Interviewer: What surface does this nanobody cover? Its target is listed as angiotensin-converting enzyme 2 from Epidendroideae, possibly a single domain.

The target sequence is MSESPASYIRMVQHLIEKCLLHRMNKEECIDALNKHANIKPVITSTVWGELEKENGEFFEAYERERQNQTTEAKAAEKVIEEPARNED

The starting nanobody is QLQLVETGGGLVKPGGSLRLSCVVSGYPFLLLGLAWVRQAPGKELEWVSSIIISNGKTYYEDSVKGRFTISTDNAKNTLYLQMSSLKPEDTAVYYCARVLIFSGGLSYWGQGTQVTVSS

Here is the predicted structure of the unmutated complex.
Amino acid sequence: MSESPASYIRMVQHLIEKCLLHRMNKEECIDALNKHANIKPVITSTVWGELEKENGEFFEAYERERQNQTTEAKAAEKVIEEPARNED
Amino acid sequence: QLQLVETGGGLVKPGGSLRLSCVVSGYPFLLLGLAWVRQAPGKELEWVSSIIISNGKTYYEDSVKGRFTISTDNAKNTLYLQMSSLKPEDTAVYYCARVLIFSGGLSYWGQGTQVTVSS
């Protein structure tokens, strides 16, 4: 009852930044905030979009780093999935 | 997990120079906002300078502007503070800290390094 709309939006921004600390994409963040903070997906999606508009350089670097991480994980996965055939 | 390790502190005479280093690991360096903060004996923590690594924007507290320069070596995951024209008032423990990019708050800092400016 006591929280203003601006205060609520700042809380959502803060929670999104926490999701980014864990390297979540937009959909993962929407899901996490819905499940763990009872925040409707449309609210999170809207605030995420505004953050992207105001912080383009950060989000470009963020997505690039996430893609590098995904590529490294897939490469490690492939090595594990294709063990040497001459192994027992 | 994020680790911040400060080095480079020491004793220096007024008017002298010193460069602090902060080696960062455990999180992608390019995604960080980083700051130098300091605490003089008996005083509260004071923000000194910040940098947003992704866009390179830098910020300085008024009393150090023109004397201190924040910079990074991204290849070494290292944050620097070049201090020049040091004054006794700059005596403090200096900490490297993580800054929340959207909110500007400090979220984590290292062990600190002592800087003493004295005749």

Designer: It covers a mostly helical patch where the target's hydrophobic Leu20, Leu21, Leu51, Phe58 and Phe59 lie among charged residues such as Glu17 and Glu65. Numbering is sequential along each chain, not by an antibody scheme. All structures and binding effects here are computed rather than measured. Each variant is compared with the parent sequence, the best design so far.

Interviewer: What does Phe102Val in the binder's CDR3 do?

Designer: The calculation disfavors it. Phe102 nestles against the target's Glu17, Leu20, Leu51, Asn55, Phe58 and Phe59, and its backbone hydrogen-bonds to Glu17. The variant has no reliable pose, but valine is probably too small for that space.

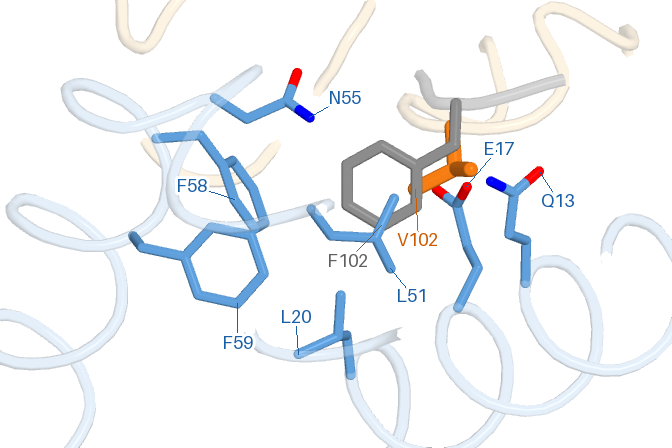
Phe102Val, with the old side chain gray, the new one orange, and target residues including Leu20, Leu51 and Phe59 blue. Only one of the repeated predictions is pictured each time, with dashes for its possible hydrogen bonds; the description keeps to bonds found in a majority of the models.

Interviewer: And Ile101Ala, next door?

Designer: It is predicted to destabilize the complex. Ile101 rests on target Phe58 and makes a backbone hydrogen bond to Glu17. Alanine presumably gives up that packing, though its placement is uncertain.

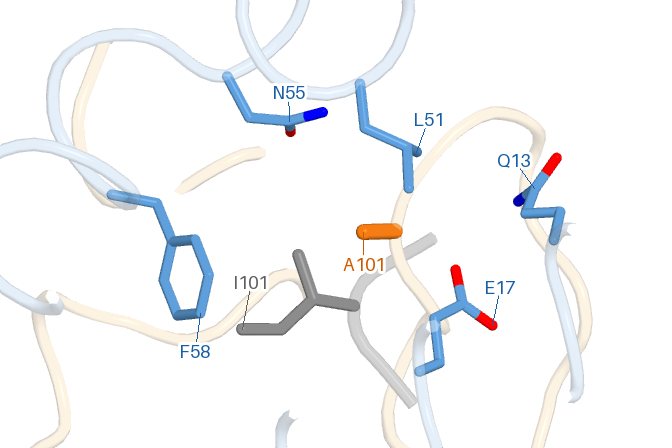
Ile101Ala near target Glu17, Asn55 and Phe58.

Interviewer: How does Leu100Ile/Phe102Tyr fare?

Designer: The pair is disfavored, with no dependable structure. Isoleucine changes the branching where Leu100 meets target Glu17, while tyrosine adds a hydroxyl in largely nonpolar surroundings. Either could be responsible.

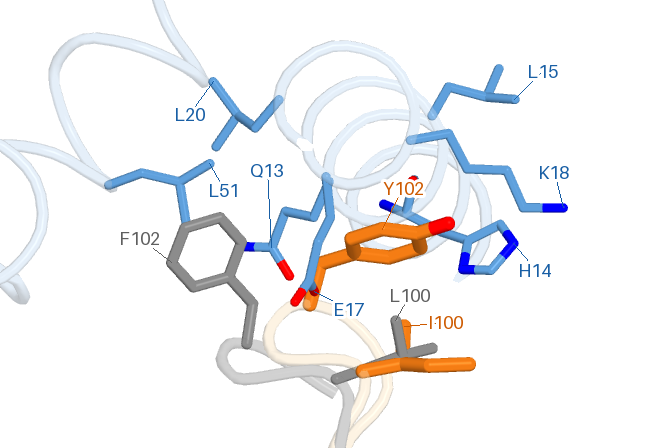
Leu100Ile/Phe102Tyr laid onto the parent's pose, near target Glu17, Leu20 and Leu51.

Interviewer: What about Pro28Met in CDR1?

Designer: The calculation disfavors it. Pro28 lies against the target's Arg23 and Glu65. Methionine cannot be placed confidently, but losing proline's rigidity may loosen the loop.

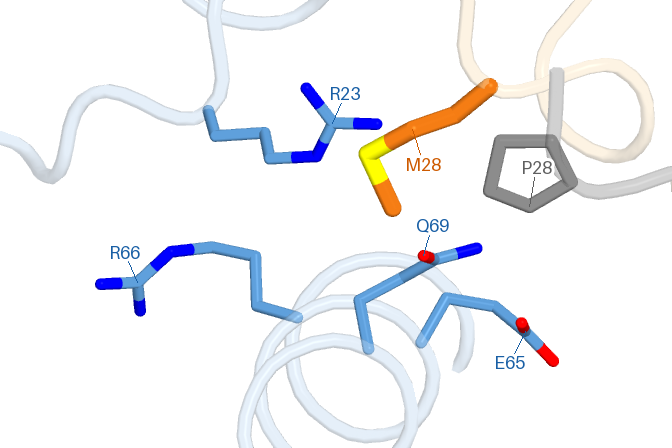
Pro28Met beside target Arg23, Glu65 and Gln69.

Interviewer: And Leu100Met/Gly105Glu in CDR3?

Designer: This pair is predicted to stabilize the complex and enters the parent sequence. Flexible Met100 keeps the contact with target Glu17 and also reaches Leu21. Glu105 grazes target His14, where glycine has no steady partner. Their contributions cannot be separated.

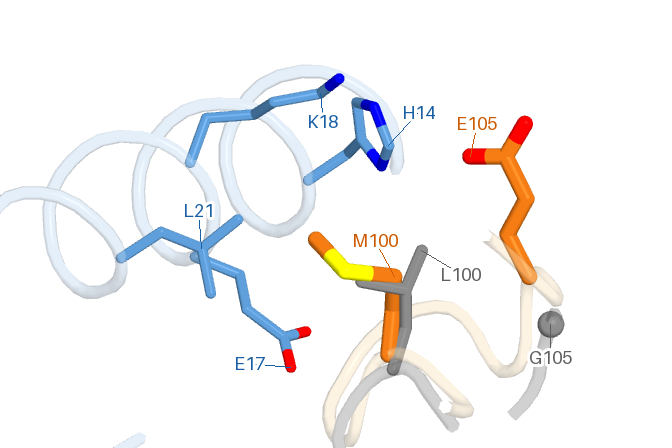
Leu100Met/Gly105Glu with target His14, Glu17, Lys18 and Leu21.

Interviewer: What happens with Phe102His?

Designer: It is strongly disfavored. No trustworthy pose emerges, but a smaller, polar ring is probably a poor match for the leucines and phenylalanines surrounding the binder's Phe102.

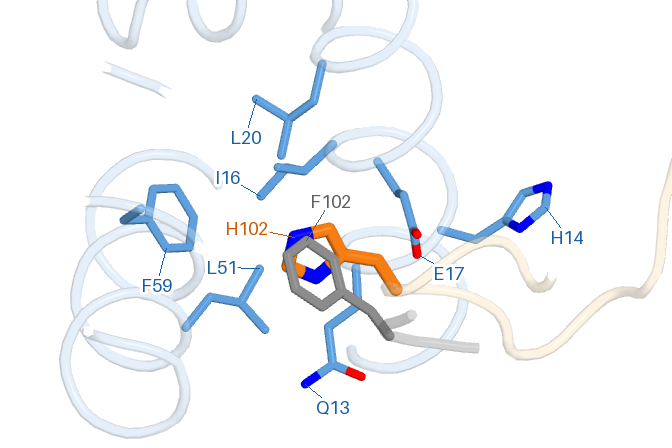
Phe102His laid onto the parent's pose, near target Leu20, Leu51 and Phe59.

Interviewer: And Ser107Asp in CDR3?

Designer: The calculation favors it, so it is kept. Serine makes no lasting target contact, whereas aspartate brushes Lys18 and Leu21, and the binder's Met100 now meets Lys18 too. A negative charge near that lysine plausibly helps.

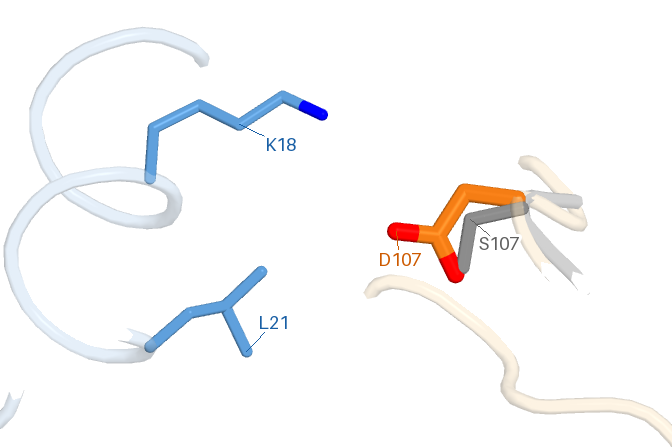
Ser107Asp beside target Lys18 and Leu21.

Interviewer: What does Ser54Gly do in CDR2?

Designer: It is predicted to destabilize the complex. Serine's contact with target Phe58 disappears, and the binder's Asn55 leaves target Glu57. Binder Tyr27 picks up target Arg23, apparently without making up the loss.

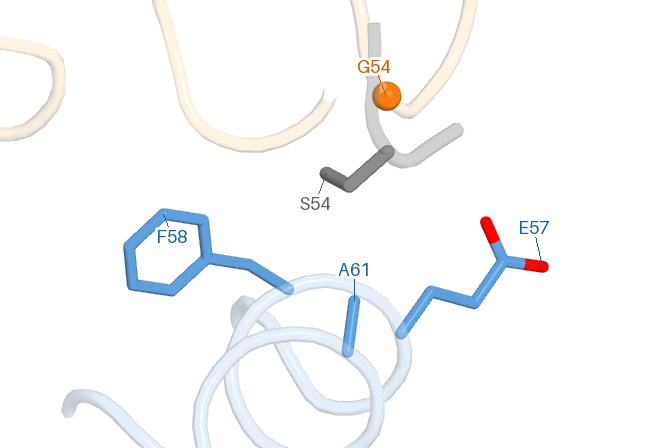
Ser54Gly near target Glu57, Phe58 and Ala61.

Interviewer: How about Phe102Glu?

Designer: A large destabilization is predicted. The geometry is uncertain, but taking the ring's place would bury a charge among hydrophobic residues, close to the target's similarly charged Glu17.

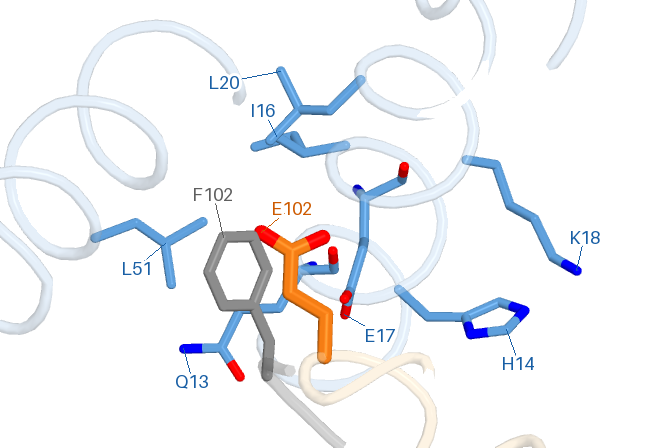
Phe102Glu laid onto the parent's pose, near target Glu17, Leu20 and Leu51.

Interviewer: And Pro28Met on the current parent sequence?

Designer: It is disfavored here too. Methionine keeps target Arg23 and Glu65 and adds Gln69. Other gains include a salt bridge from binder Arg98 to target Glu17. However, the binder's Ser54, Asn55 and Met100 lose Phe58, Glu57 and Leu21, respectively. Proline may help seat the loops together.

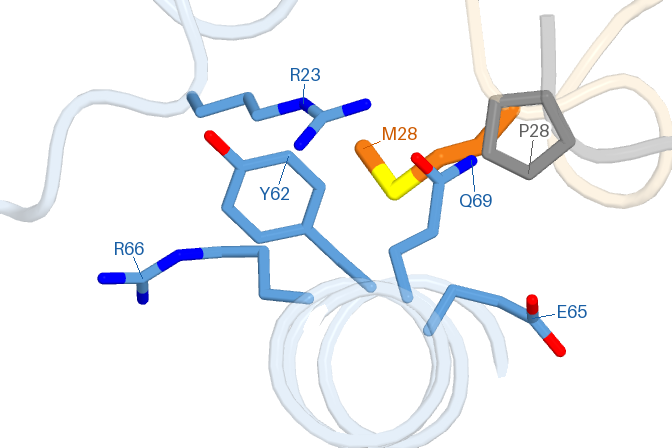
Pro28Met with target Arg23, Tyr62, Glu65 and Gln69.

Interviewer: What about Tyr27Arg in CDR1?

Designer: The calculation disfavors it. Tyrosine lies on target Leu21 and hydrogen-bonds to the backbone of Leu20. Arginine trades both for a salt bridge with Glu87, near the target's C-terminus, which seems a poor exchange.

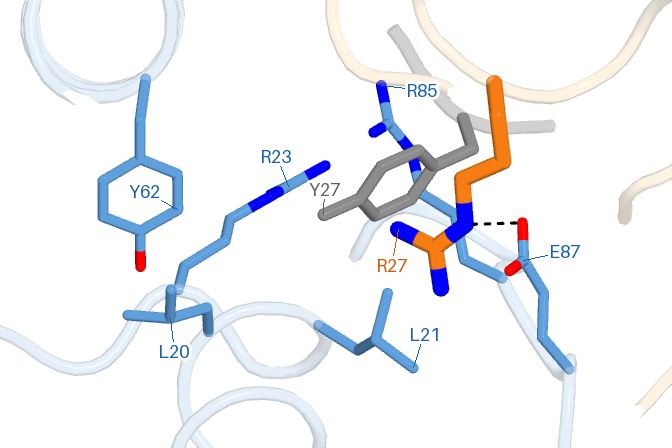
Tyr27Arg with target Leu20, Leu21 and Glu87.

Interviewer: And Met100His?

Designer: It is predicted to destabilize the complex greatly. Methionine spans the target's Glu17, Lys18 and Leu21. Histidine hydrogen-bonds to Glu17 but loses the others, suggesting that flexible, nonpolar reach matters more than that bond.

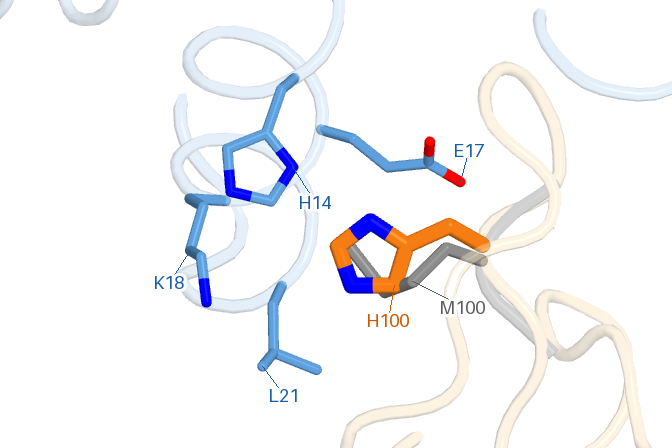
Met100His beside target Glu17, Lys18 and Leu21.

Interviewer: How does Tyr27Trp compare?

Designer: Predicted stability is essentially unchanged, and tyrosine stays. Tryptophan loses the hydrogen bond to target Leu20 but covers Leu21 and Arg23. Meanwhile, binder Pro28 leaves Arg23 and binder Ser54 gains target Glu57. An aromatic face may matter more here than the hydroxyl.

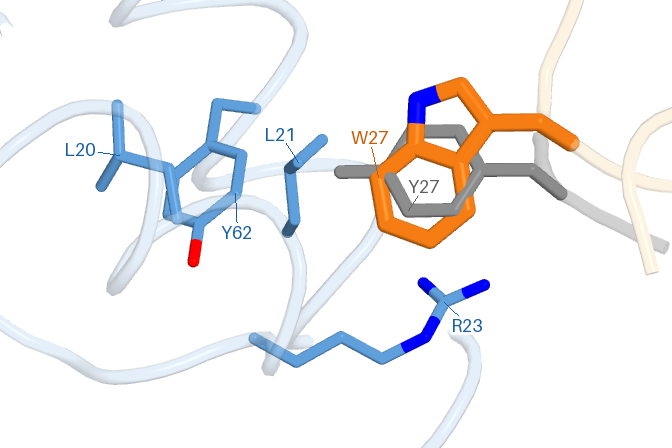
Tyr27Trp near target Leu20, Leu21 and Arg23.

Interviewer: What about Leu31Phe/Ser103Arg?

Designer: Together they are strongly disfavored. In the parent sequence, CDR1's Leu31 fits against the target's Phe58, Ala61, Tyr62 and Glu65, while CDR3's Ser103 skims Glu17. Both substitutions add bulk, but without a credible pose the contacts cannot explain the result.

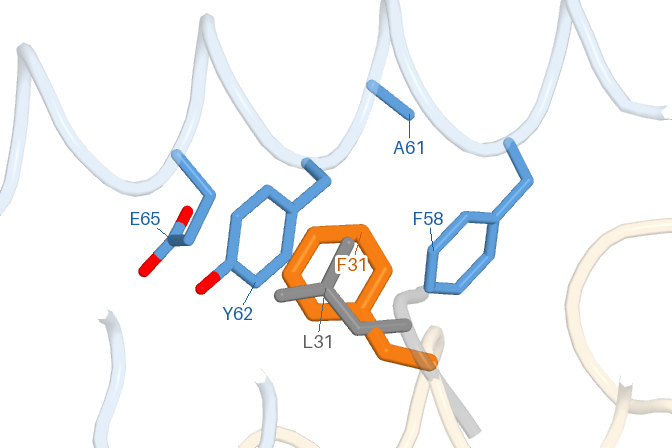
Leu31Phe with target Phe58, Ala61, Tyr62 and Glu65.

Interviewer: And Ser103Thr?

Designer: The calculation strongly favors it, and it joins the parent sequence. Instead of skimming target Glu17, threonine settles against Gln13 and His14. Binder Tyr27 gains packing with target Leu20 and Arg23, and binder Arg98 forms a salt bridge with Glu17, although Met100 loses target Leu21. The added methyl group may both fill space and steady the loop.

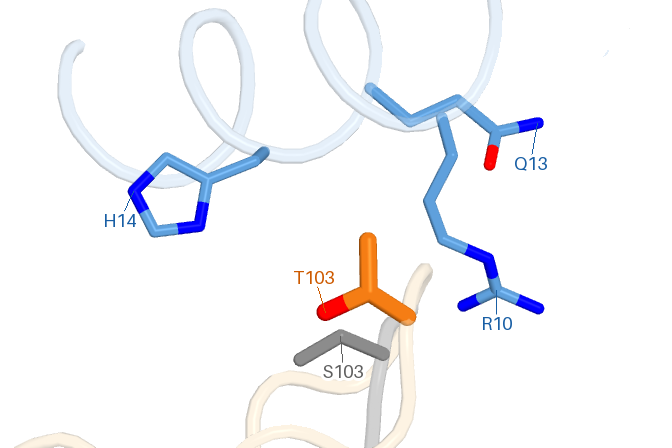
Ser103Thr beside target Arg10, Gln13 and His14.

Interviewer: What does Leu31Phe do alone?

Designer: It is predicted to destabilize the complex substantially. The ring retains the target's Ala61, Tyr62 and Glu65 but loses Phe58, and binder Pro28 comes off Glu65. Phenylalanine seems too bulky to sit as leucine does.

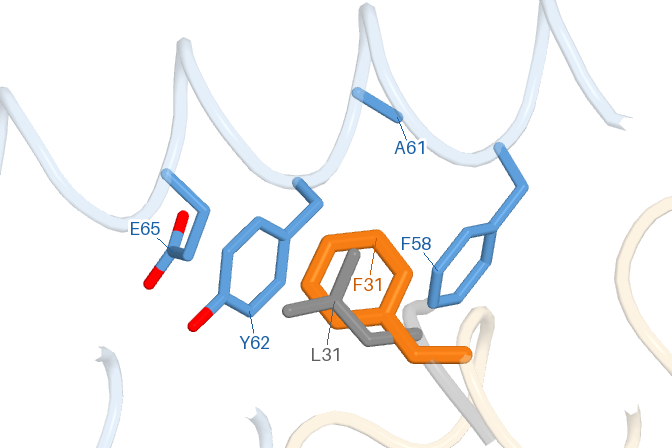
Leu31Phe near target Phe58, Ala61, Tyr62 and Glu65.

Interviewer: And Met100Leu/Ile101Ala?

Designer: This variant is heavily disfavored. Leu100 keeps target Glu17 but loses His14 and Lys18, while Ala101 keeps its backbone hydrogen bond but loses target Phe58. The binder also gives up Arg98's salt bridge and Tyr27's packing with Leu20 and Arg23. Both shorter side chains may contribute.

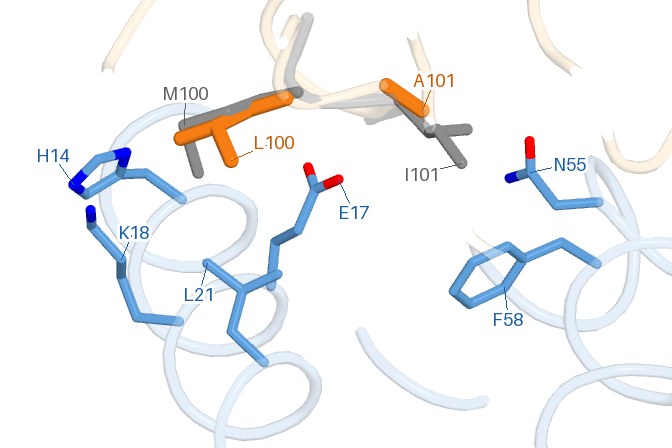
Met100Leu/Ile101Ala with target His14, Glu17, Lys18 and Phe58.

Interviewer: Which design ranks best overall?

Designer: The one carrying Leu100Met/Ser103Thr/Gly105Glu/Ser107Asp, which the calculation strongly favors over the start. In its confidently predicted interface, Glu105 hydrogen-bonds to target His14 and Asp107 forms a salt bridge with target Lys18.

Its sequence is QLQLVETGGGLVKPGGSLRLSCVVSGYPFLLLGLAWVRQAPGKELEWVSSIIISNGKTYYEDSVKGRFTISTDNAKNTLYLQMSSLKPEDTAVYYCARVMIFTGELDYWGQGTQVTVSS

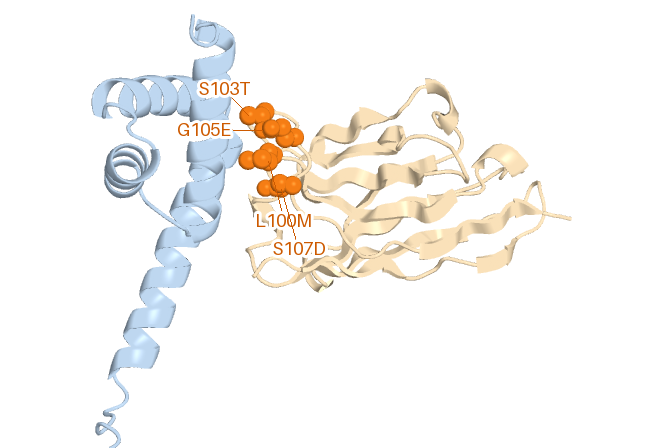
The whole complex, with the target pale blue, the binder pale orange and the side chains that differ from the start as orange spheres.

Interviewer: So what does this target want from a binder?

Designer: The predictions favor a hydrophobic CDR3 core, with Phe102 in the target's nonpolar cluster, Ile101 on target Phe58, and both backbones bonded to target Glu17. Around it, they favor flexible Met100, compact Thr103 against target Gln13 and His14, and acidic Asp107 near target Lys18. Binder Glu105 fits too, though its own contribution is never isolated.

In the binder's other loops, they favor an aromatic residue at 27, proline at 28, leucine at 31 and serine over glycine at 54. They argue against small, polar or charged replacements at 102, histidine at 100, alanine at 101, arginine at 27 and a bulky ring at 31.